# Reading a Nanobody Interface on a Basic, Partly Greasy Protein Surface

The target is the ribonuclease P protein component from Campylobacter portucalensis, the protein partner of an RNA-containing enzyme that trims precursor tRNAs. The binder is a nanobody. Every structure and every binding effect described here is computed; none has been measured.

The site sets a mixed chemical problem. Lysines and an arginine give it a strong positive character, which invites acidic side chains. Between them lie aromatic and aliphatic residues, which invite greasy ones. A binder has to answer both demands at once, with each kind of side chain in its proper place.

Target sequence: MSLKHQNDFNEIYQKANKWHCECAVIYFLEDRKCRFAVVASKKVGNAVKRNRAKRVMREILLKMEDDLKFGSFVFIAKKDINSMKFIDIYRNFKWSFKKLKALK

Starting nanobody sequence: DVQLVESGGGLVQPGGSLRLSCAASGDTDDIIIMGWYRQAPGKQRELVATIIVYELPGYADSVKGRFTISRDNAKNTVYLQMNSLRPEDTAVYYCNALVLKGTYGDEDYWGQGTLVTVSS

Residues are numbered sequentially along each chain, not by an antibody scheme.

In the starting model, the binder's D29 and D30 lie against the target's K43, E55 pairs with K54, and D106 pairs with K18. Binder I32 and I52 rest on the target's I76, I33 and T50 meet Y13, L100 covers K78, and Y104 lies over H20 and C21. This design is the first incumbent; each candidate is compared with the incumbent of its moment.

## D29L/I33R

The predicted affinity conferred by D29L/I33R trails that of the incumbent, which stays in place. In the incumbent, binder D29 sits against the target's K43 and I33 against Y13. The model gives no reliable placement for either new side chain, so their contacts cannot be read. A plausible inference is electrostatic: leucine gives up a negative charge beside a lysine, while arginine brings a positive charge to an already basic surface. The pair does not reveal which replacement matters more.

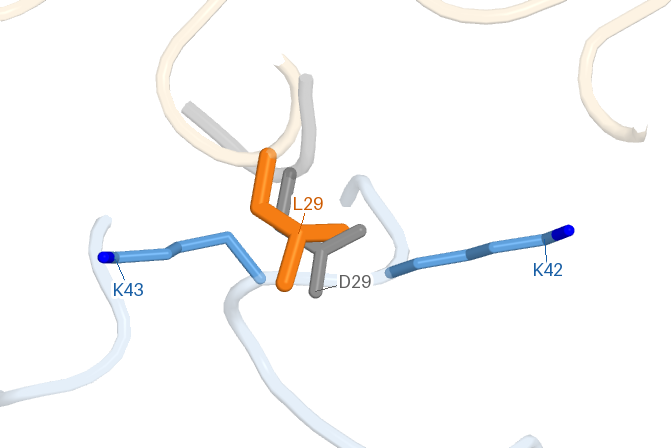
Close-up of D29L with the target's K42 and K43; the old side chain is gray, the new one orange and the target's residues blue. Dashes in these pictures mark polar contacts in a single prediction; the text counts only contacts that most of the models share.

## G58A/G105S

With G58A/G105S, the predicted affinity of the binder for the target falls sharply, and the incumbent is retained. Both glycines make only light contact: G58 near the target's D8, F9 and N10, and G105 near H20. The replacements cannot be positioned with confidence. Each adds a side chain where there was none, so crowding is possible, but such slight contacts do not explain so large a drop.

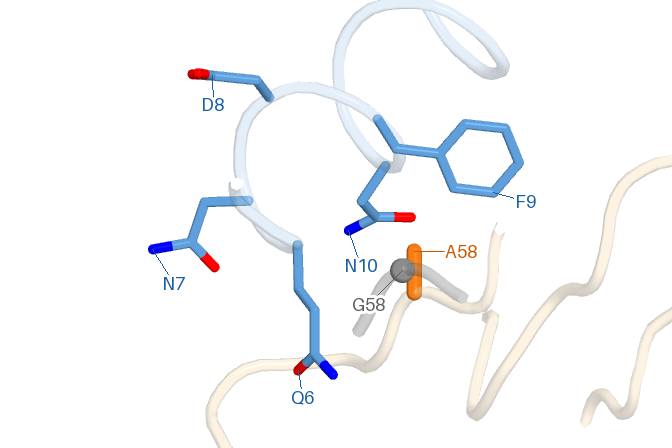
Close-up of G58A with the target's Q6, N7, D8, F9 and N10.

## P57T/L98Q

Predicted effect on affinity, P57T/L98Q: beneficial. This candidate becomes the incumbent. Binder T57 keeps the light touch that P57 had on the target's N7, D8 and F9, and reaches Q6 as well. At position 98, leucine only grazes Y13, K18 and Y27, whereas glutamine hydrogen-bonds to both tyrosines. Elsewhere, the backbone hydrogen bond from binder Y59 to the target's D8 disappears. The new polar contacts may help, but with two replacements made together, neither can claim the gain.

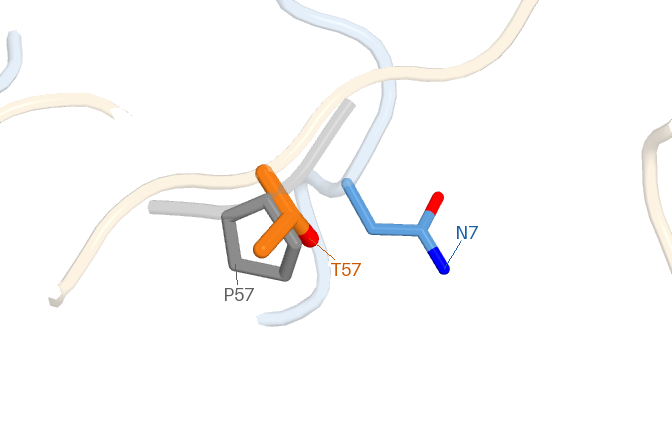
Close-up of P57T with the target's N7.

## D30G/T103I/Y104N

The predicted grip of the D30G/T103I/Y104N variant on the target loosens greatly, so the incumbent stands. Its D30 forms a salt bridge with the target's K43, T103 packs against E22 while its backbone hydrogen-bonds to K78, and Y104 covers H20 and C21. None of the three new residues settles into a dependable position. The candidate gives up an acid facing a lysine and an aromatic ring at H20; either loss could contribute, though the combination hides their shares.

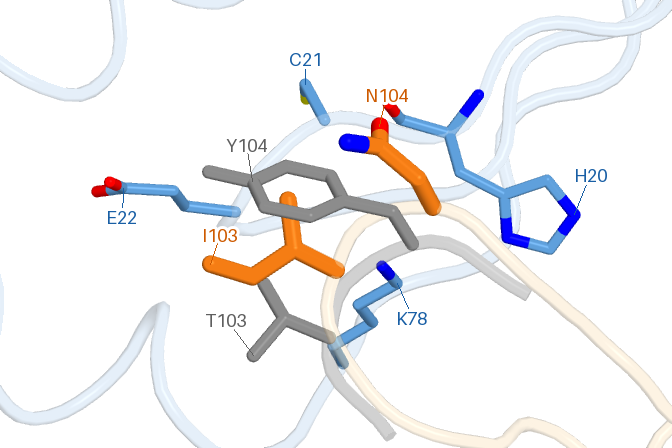
Close-up of T103I and Y104N with the target's H20, C21, E22 and K78.

## L100I/G105M

In this model, L100I/G105M appears to leave the binder far worse at binding the target, and the incumbent is unchanged. Binder L100 lies along the target's K78, and G105 just reaches H20. Neither replacement has a trustworthy placement. Isoleucine is about as greasy as leucine, so lost hydrophobicity is a poor explanation; a change of side-chain shape, or methionine's added bulk at 105, is a more natural suspicion. The contacts do not decide between them.

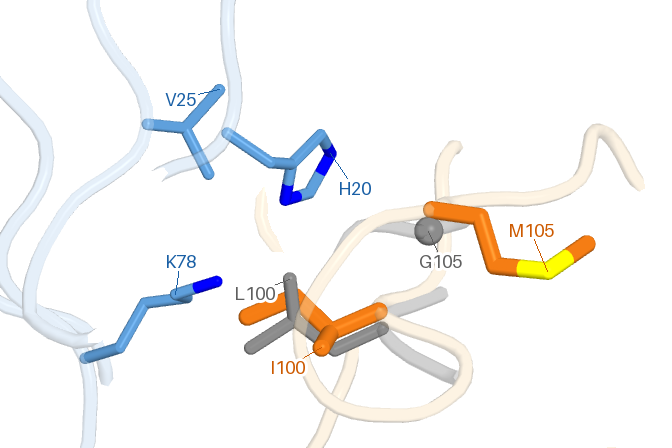
Close-up of L100I and G105M with the target's H20, V25 and K78.

## L100F/Y104D

L100F/Y104D was evaluated for its effect on binding to the target, and the predicted call is strongly unfavorable. The incumbent remains. Here L100 again starts on the target's K78, and Y104 on H20 and C21. The model leaves the positions of F100 and D104 uncertain. Aspartate has no aromatic surface to lay over H20 and C21, which may be part of the cost, but the simultaneous change at 100 prevents a firm assignment.

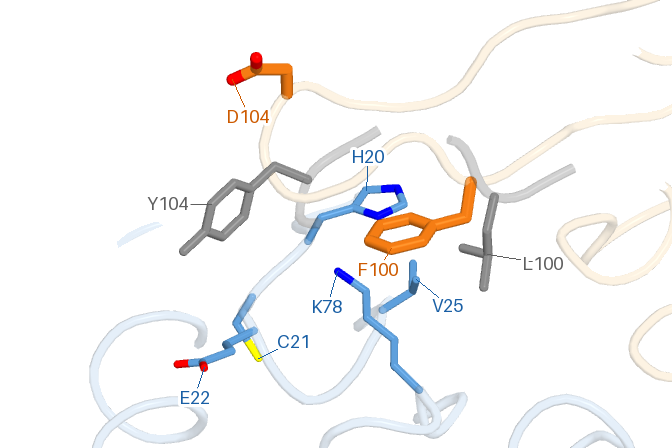
Close-up of L100F and Y104D with the target's H20, C21, E22, V25 and K78.

## D29G/D106E

The predicted affinity conferred by D29G/D106E trails that of the incumbent, which is kept. Binder D29 packs against the target's K42 and K43 and forms a salt bridge with K42; G29 merely brushes both lysines. E106, by contrast, preserves the salt bridge with K18 and the hydrogen bond to H20, and packs against both. Binder T50 also loses its packing on Y13. The missing charge at 29 is the likelier weakness, although the pair was not separated.

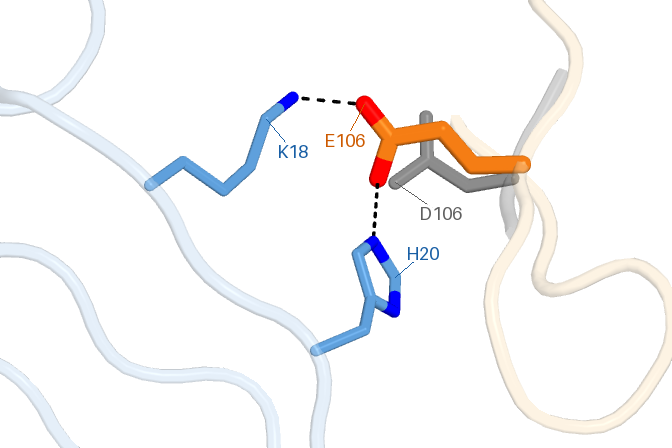
Close-up of D106E with the target's K18 and H20.

## I32S

With I32S, the predicted affinity of the binder for the target falls steeply, and the incumbent holds. This is a single replacement, so the effect belongs to position 32. Isoleucine there packs against the target's I76, one aliphatic side chain on another. Serine is smaller and polar, and the model finds no convincing location for it. The likely reason is the loss of greasy contact with I76.

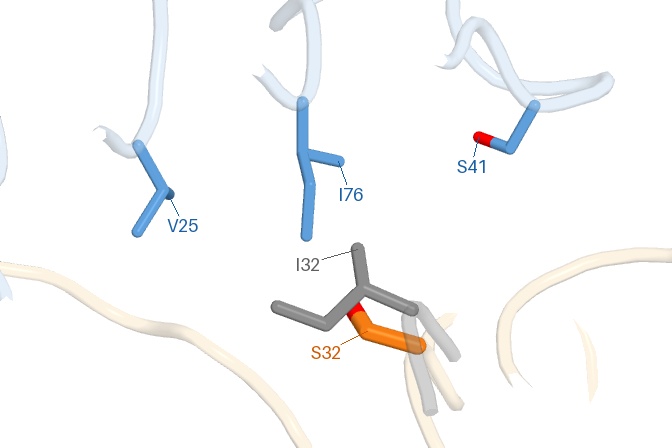
Close-up of I32S with the target's V25, S41 and I76.

## Q98N

Predicted effect on affinity, Q98N: strongly beneficial. The candidate becomes the incumbent, and as a single replacement it earns the credit alone. The contacts seem to argue the other way: Q98 hydrogen-bonds to the target's Y13 and Y27, while N98 only skims them, and binder D106 loses its packing on H20. Asparagine is shorter than glutamine, but nothing visible shows why that helps. The lesson is caution: more hydrogen bonds do not guarantee a better prediction.

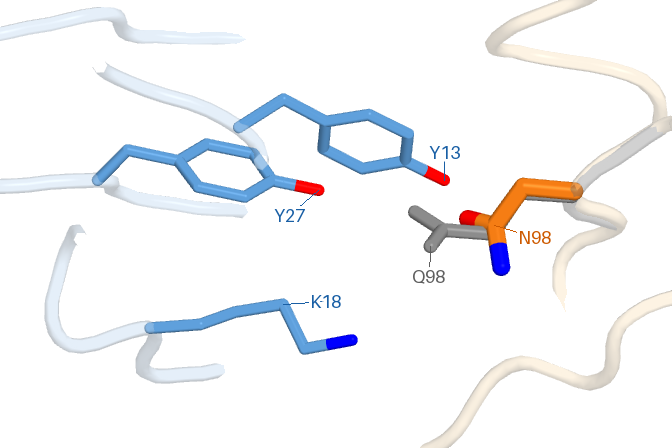
Close-up of Q98N with the target's Y13, K18 and Y27.

## Y59Q/T103H

The predicted grip of the Y59Q/T103H variant on the target loosens, and the incumbent is not displaced. Binder Y59 lightly touches the target's N7 and N10; Q59 makes a backbone hydrogen bond to N10. H103 retains the backbone hydrogen bond to K78 but loses T103's packing on E22. Binder K64 gains packing on N7. The lost contact with E22 may count against the candidate, but the mixed gains and losses do not settle the matter.

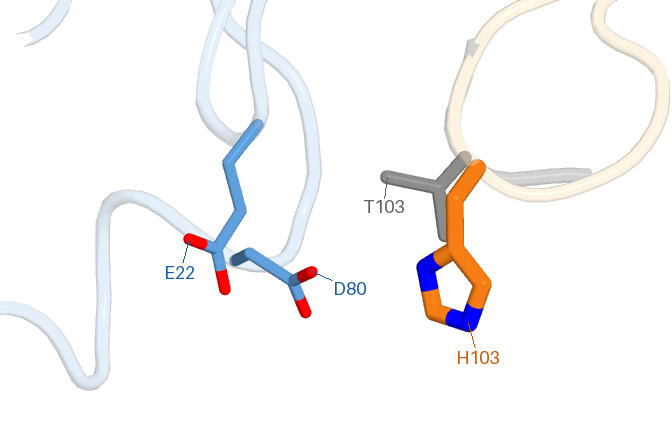
Close-up of T103H with the target's E22 and D80.

## D30F/Y54R/T103Q

In this model, D30F/Y54R/T103Q appears to leave the binder far worse at binding the target; the incumbent continues. Binder D30 has a salt bridge with the target's K43, which F30 replaces with packing alone. Y54 packs on the target's R50, but R54 finds no lasting partner, plausibly because two arginines repel. Q103 preserves T103's contacts with E22 and K78. Binder D106 gains packing on H20, while N76 loses its hydrogen bond to K42. The three effects remain entangled.

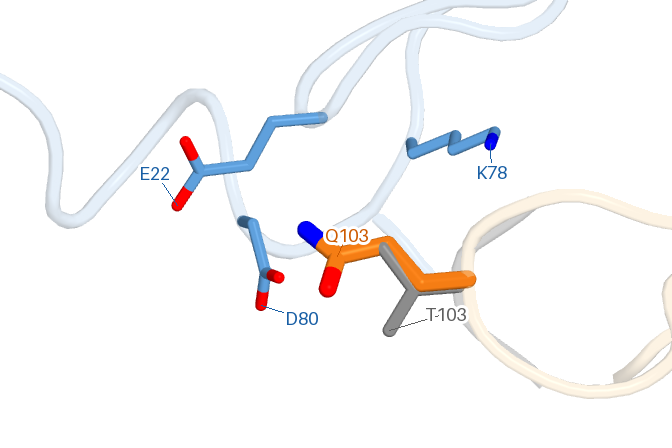
Close-up of T103Q with the target's E22, K78 and D80.

## G58A

G58A was evaluated alone for its effect on binding to the target, and the predicted call is strongly unfavorable. The incumbent survives. G58 only skims the target's N7, F9 and N10, whereas A58 packs against N7 and N10. The closer contact therefore accompanies a much poorer prediction. Even one added methyl group may be too much here, but the contacts do not show what it disturbs.

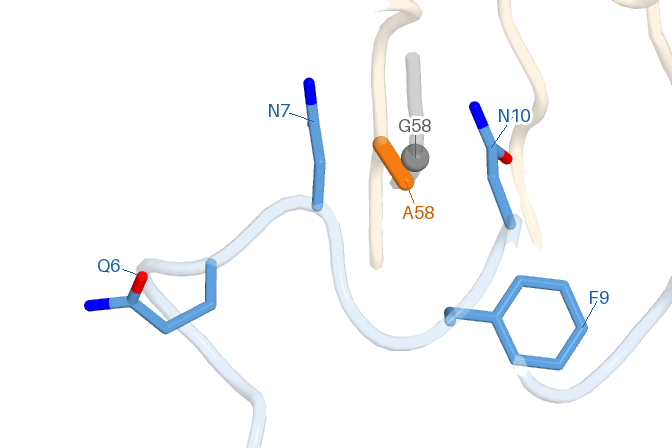
Close-up of G58A with the target's Q6, N7, F9 and N10.

## L100W

The predicted affinity conferred by L100W trails that of the incumbent by a wide margin, so the incumbent stays. Leucine packs on the target's K78. Tryptophan spreads over H20, V25, I76, A77 and K78, while binder N76 loses its hydrogen bond to K42. Wider coverage does not rescue this single replacement. Tryptophan's much greater size may be poorly accommodated, though that remains an inference.

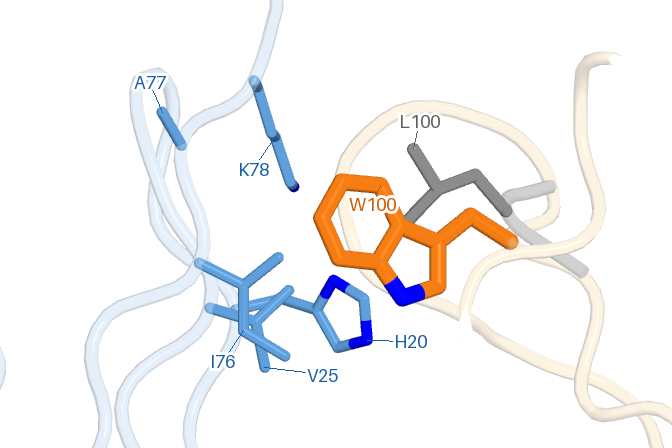
Close-up of L100W with the target's H20, V25, I76, A77 and K78.

## D29N/N98F

With D29N/N98F, the predicted affinity of the binder for the target falls markedly, and the incumbent is preserved. Its D29 forms a salt bridge with the target's K42 and packs on K43; N98 lightly touches Y13 and Y27. The variant's new side chains cannot be located reliably. Asparagine is close to aspartate in size but carries no charge, so a weakened attraction to the lysines is plausible. Phenylalanine's bulk at 98 could also contribute.

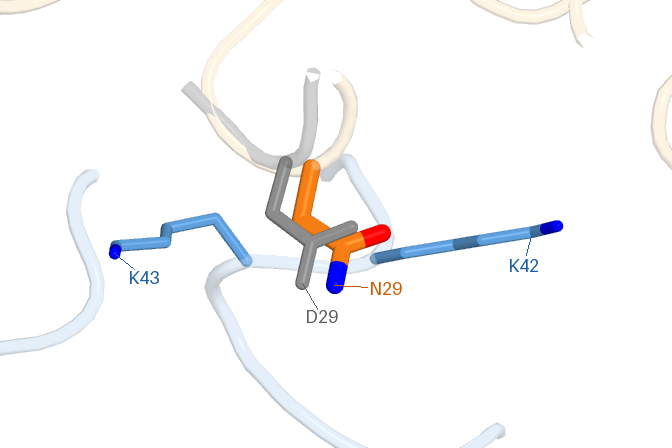
Close-up of D29N with the target's K42 and K43.

## L56F/T57E/G105R

Predicted effect on affinity, L56F/T57E/G105R: detrimental. The incumbent is carried on. Binder F56 keeps L56's packing on the target's K4 and adds A37 and V39. E57, however, only brushes N7 and F9, where T57 hydrogen-bonds to N7. R105 touches H20 as lightly as glycine did. The lost hydrogen bond at 57 may outweigh the extra aromatic packing, but the three replacements cannot be ranked.

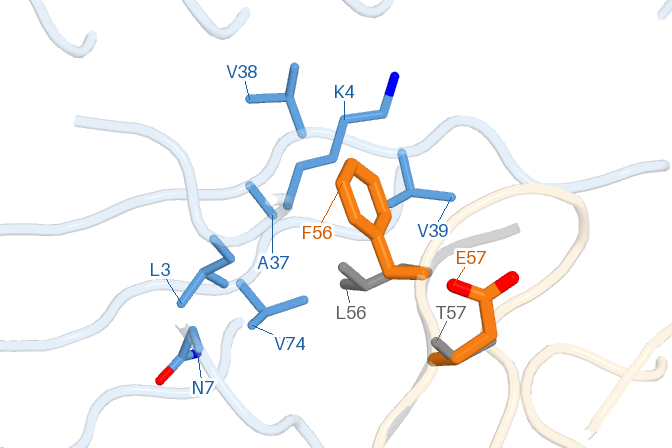
Close-up of L56F and T57E with the target's L3, K4, N7, A37, V38, V39 and V74.

## I52G/Y104T/G105S

The predicted grip of the I52G/Y104T/G105S variant on the target loosens severely, leaving the incumbent as it was. Binder I52 packs on the target's F9 and I76, Y104 on H20 and C21, and G105 lightly meets H20. The positions of all three new residues are unresolved. Glycine removes a greasy side chain and threonine removes an aromatic ring, so reduced packing is a reasonable inference for the set, not for any one member.

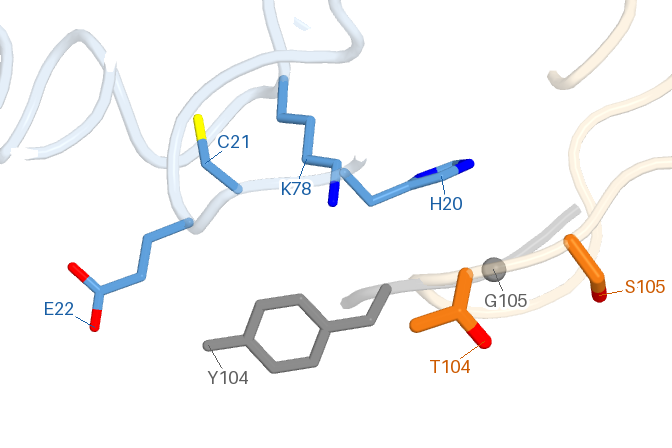
Close-up of Y104T and G105S with the target's H20, C21, E22 and K78.

## Y59D/G105D

In this model, Y59D/G105D appears to leave the binder worse at binding the target, and the incumbent is retained. Y59 lightly touches the target's N7 and N10; D59 does the same and also reaches Q6. At 105, aspartate touches H20 as faintly as glycine. The contacts hardly change, so they do not explain the decline, nor do they say which replacement is responsible.

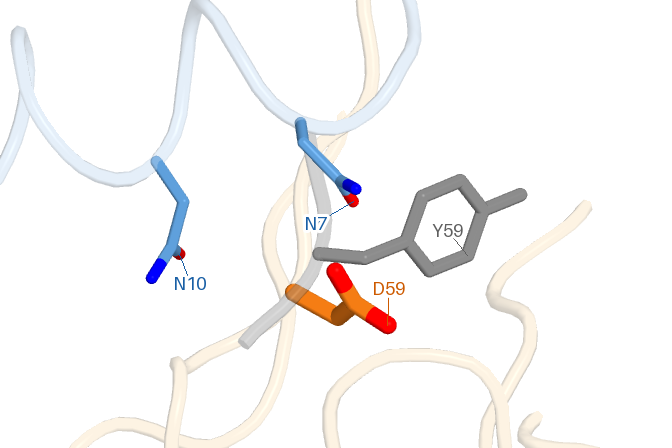
Close-up of Y59D with the target's N7 and N10.

## T50L/V53A/Y59E

T50L/V53A/Y59E was evaluated for its effect on binding to the target, and the predicted call is favorable. It becomes the incumbent. Binder T50 packs on the target's F9 and Y13 and hydrogen-bonds to N10; L50 trades those hydrogen bonds for packing on F9, N10 and Y13. A53 packs on V39 where V53 packed on S41, and E59 touches only N10. Leucine's greasy surface plausibly suits F9 and Y13, but the gain belongs to the trio.

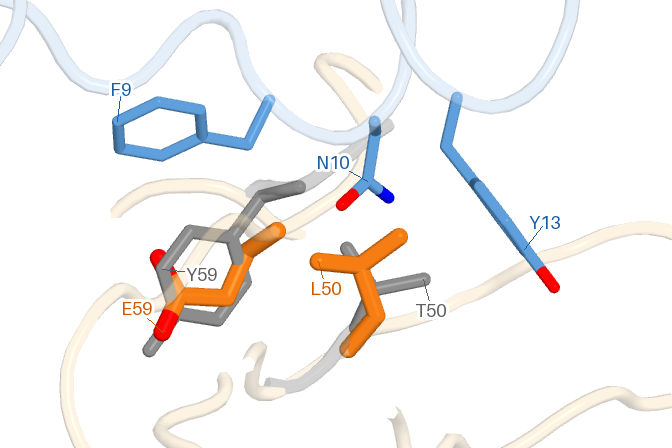
Close-up of T50L and Y59E with the target's F9, N10 and Y13.

## The Overall Best Design

The overall best is this latest incumbent, which carries T50L, V53A, P57T, Y59E and L98N relative to the starting nanobody. Its predicted binding is far better than the start's, and its interface is modelled with confidence.

Final nanobody sequence: DVQLVESGGGLVQPGGSLRLSCAASGDTDDIIIMGWYRQAPGKQRELVALIIAYELTGEADSVKGRFTISRDNAKNTVYLQMNSLRPEDTAVYYCNANVLKGTYGDEDYWGQGTLVTVSS

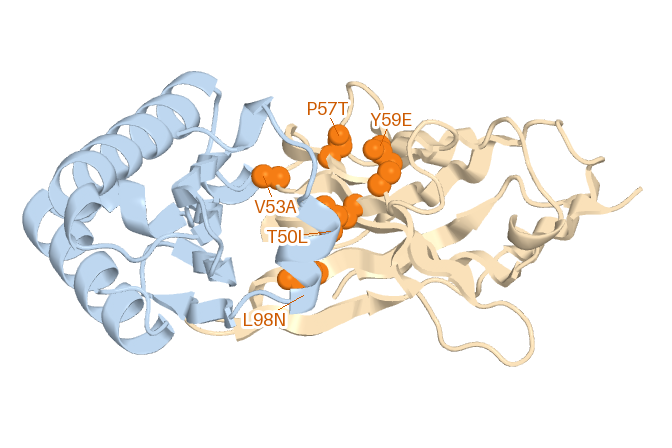
The whole final complex, with the target pale blue, the binder pale orange and the side chains that differ from the start shown as orange spheres.

## What This Target Wants from a Binder

The predictions favor acids facing the basic residues. Binder D29 and D30 answer the target's K42 and K43, and no candidate that removes either charge improves on its incumbent, though each also carries other replacements. D106 answers K18; glutamate preserves that pairing, but was tried only within a losing pair. E55, facing K54, was never varied.

They also favor greasy side chains over the target's F9, Y13, V39 and I76. The clearest evidence is at I32, where serine alone is strongly unfavorable. I33 and I52 fit the same pattern, with less certainty because their replacements came in company. Leucine at 50 belongs to a successful trio. At 100, leucine is the safest choice: tryptophan alone fares much worse, and isoleucine and phenylalanine appear only in losing combinations. Y104 offers an aromatic ring to H20 and C21, and asparagine, aspartate and threonine there all belong to losing sets.

Small residues matter too. Glycine at 58 is strongly preferred to alanine. Glycine at 105 is prudent to keep, although none of its replacements was tested alone. At 98, asparagine clearly beats glutamine for reasons the contacts do not reveal. Position 59 is less settled: glutamate appears in a winning set, glutamine and aspartate in losing ones.

What to avoid, then, is stripping acids from the lysine-facing positions, putting polar residues over I76, and adding bulk merely to gain contact. G58A and L100W both touch more of the target, yet are predicted to bind much less well.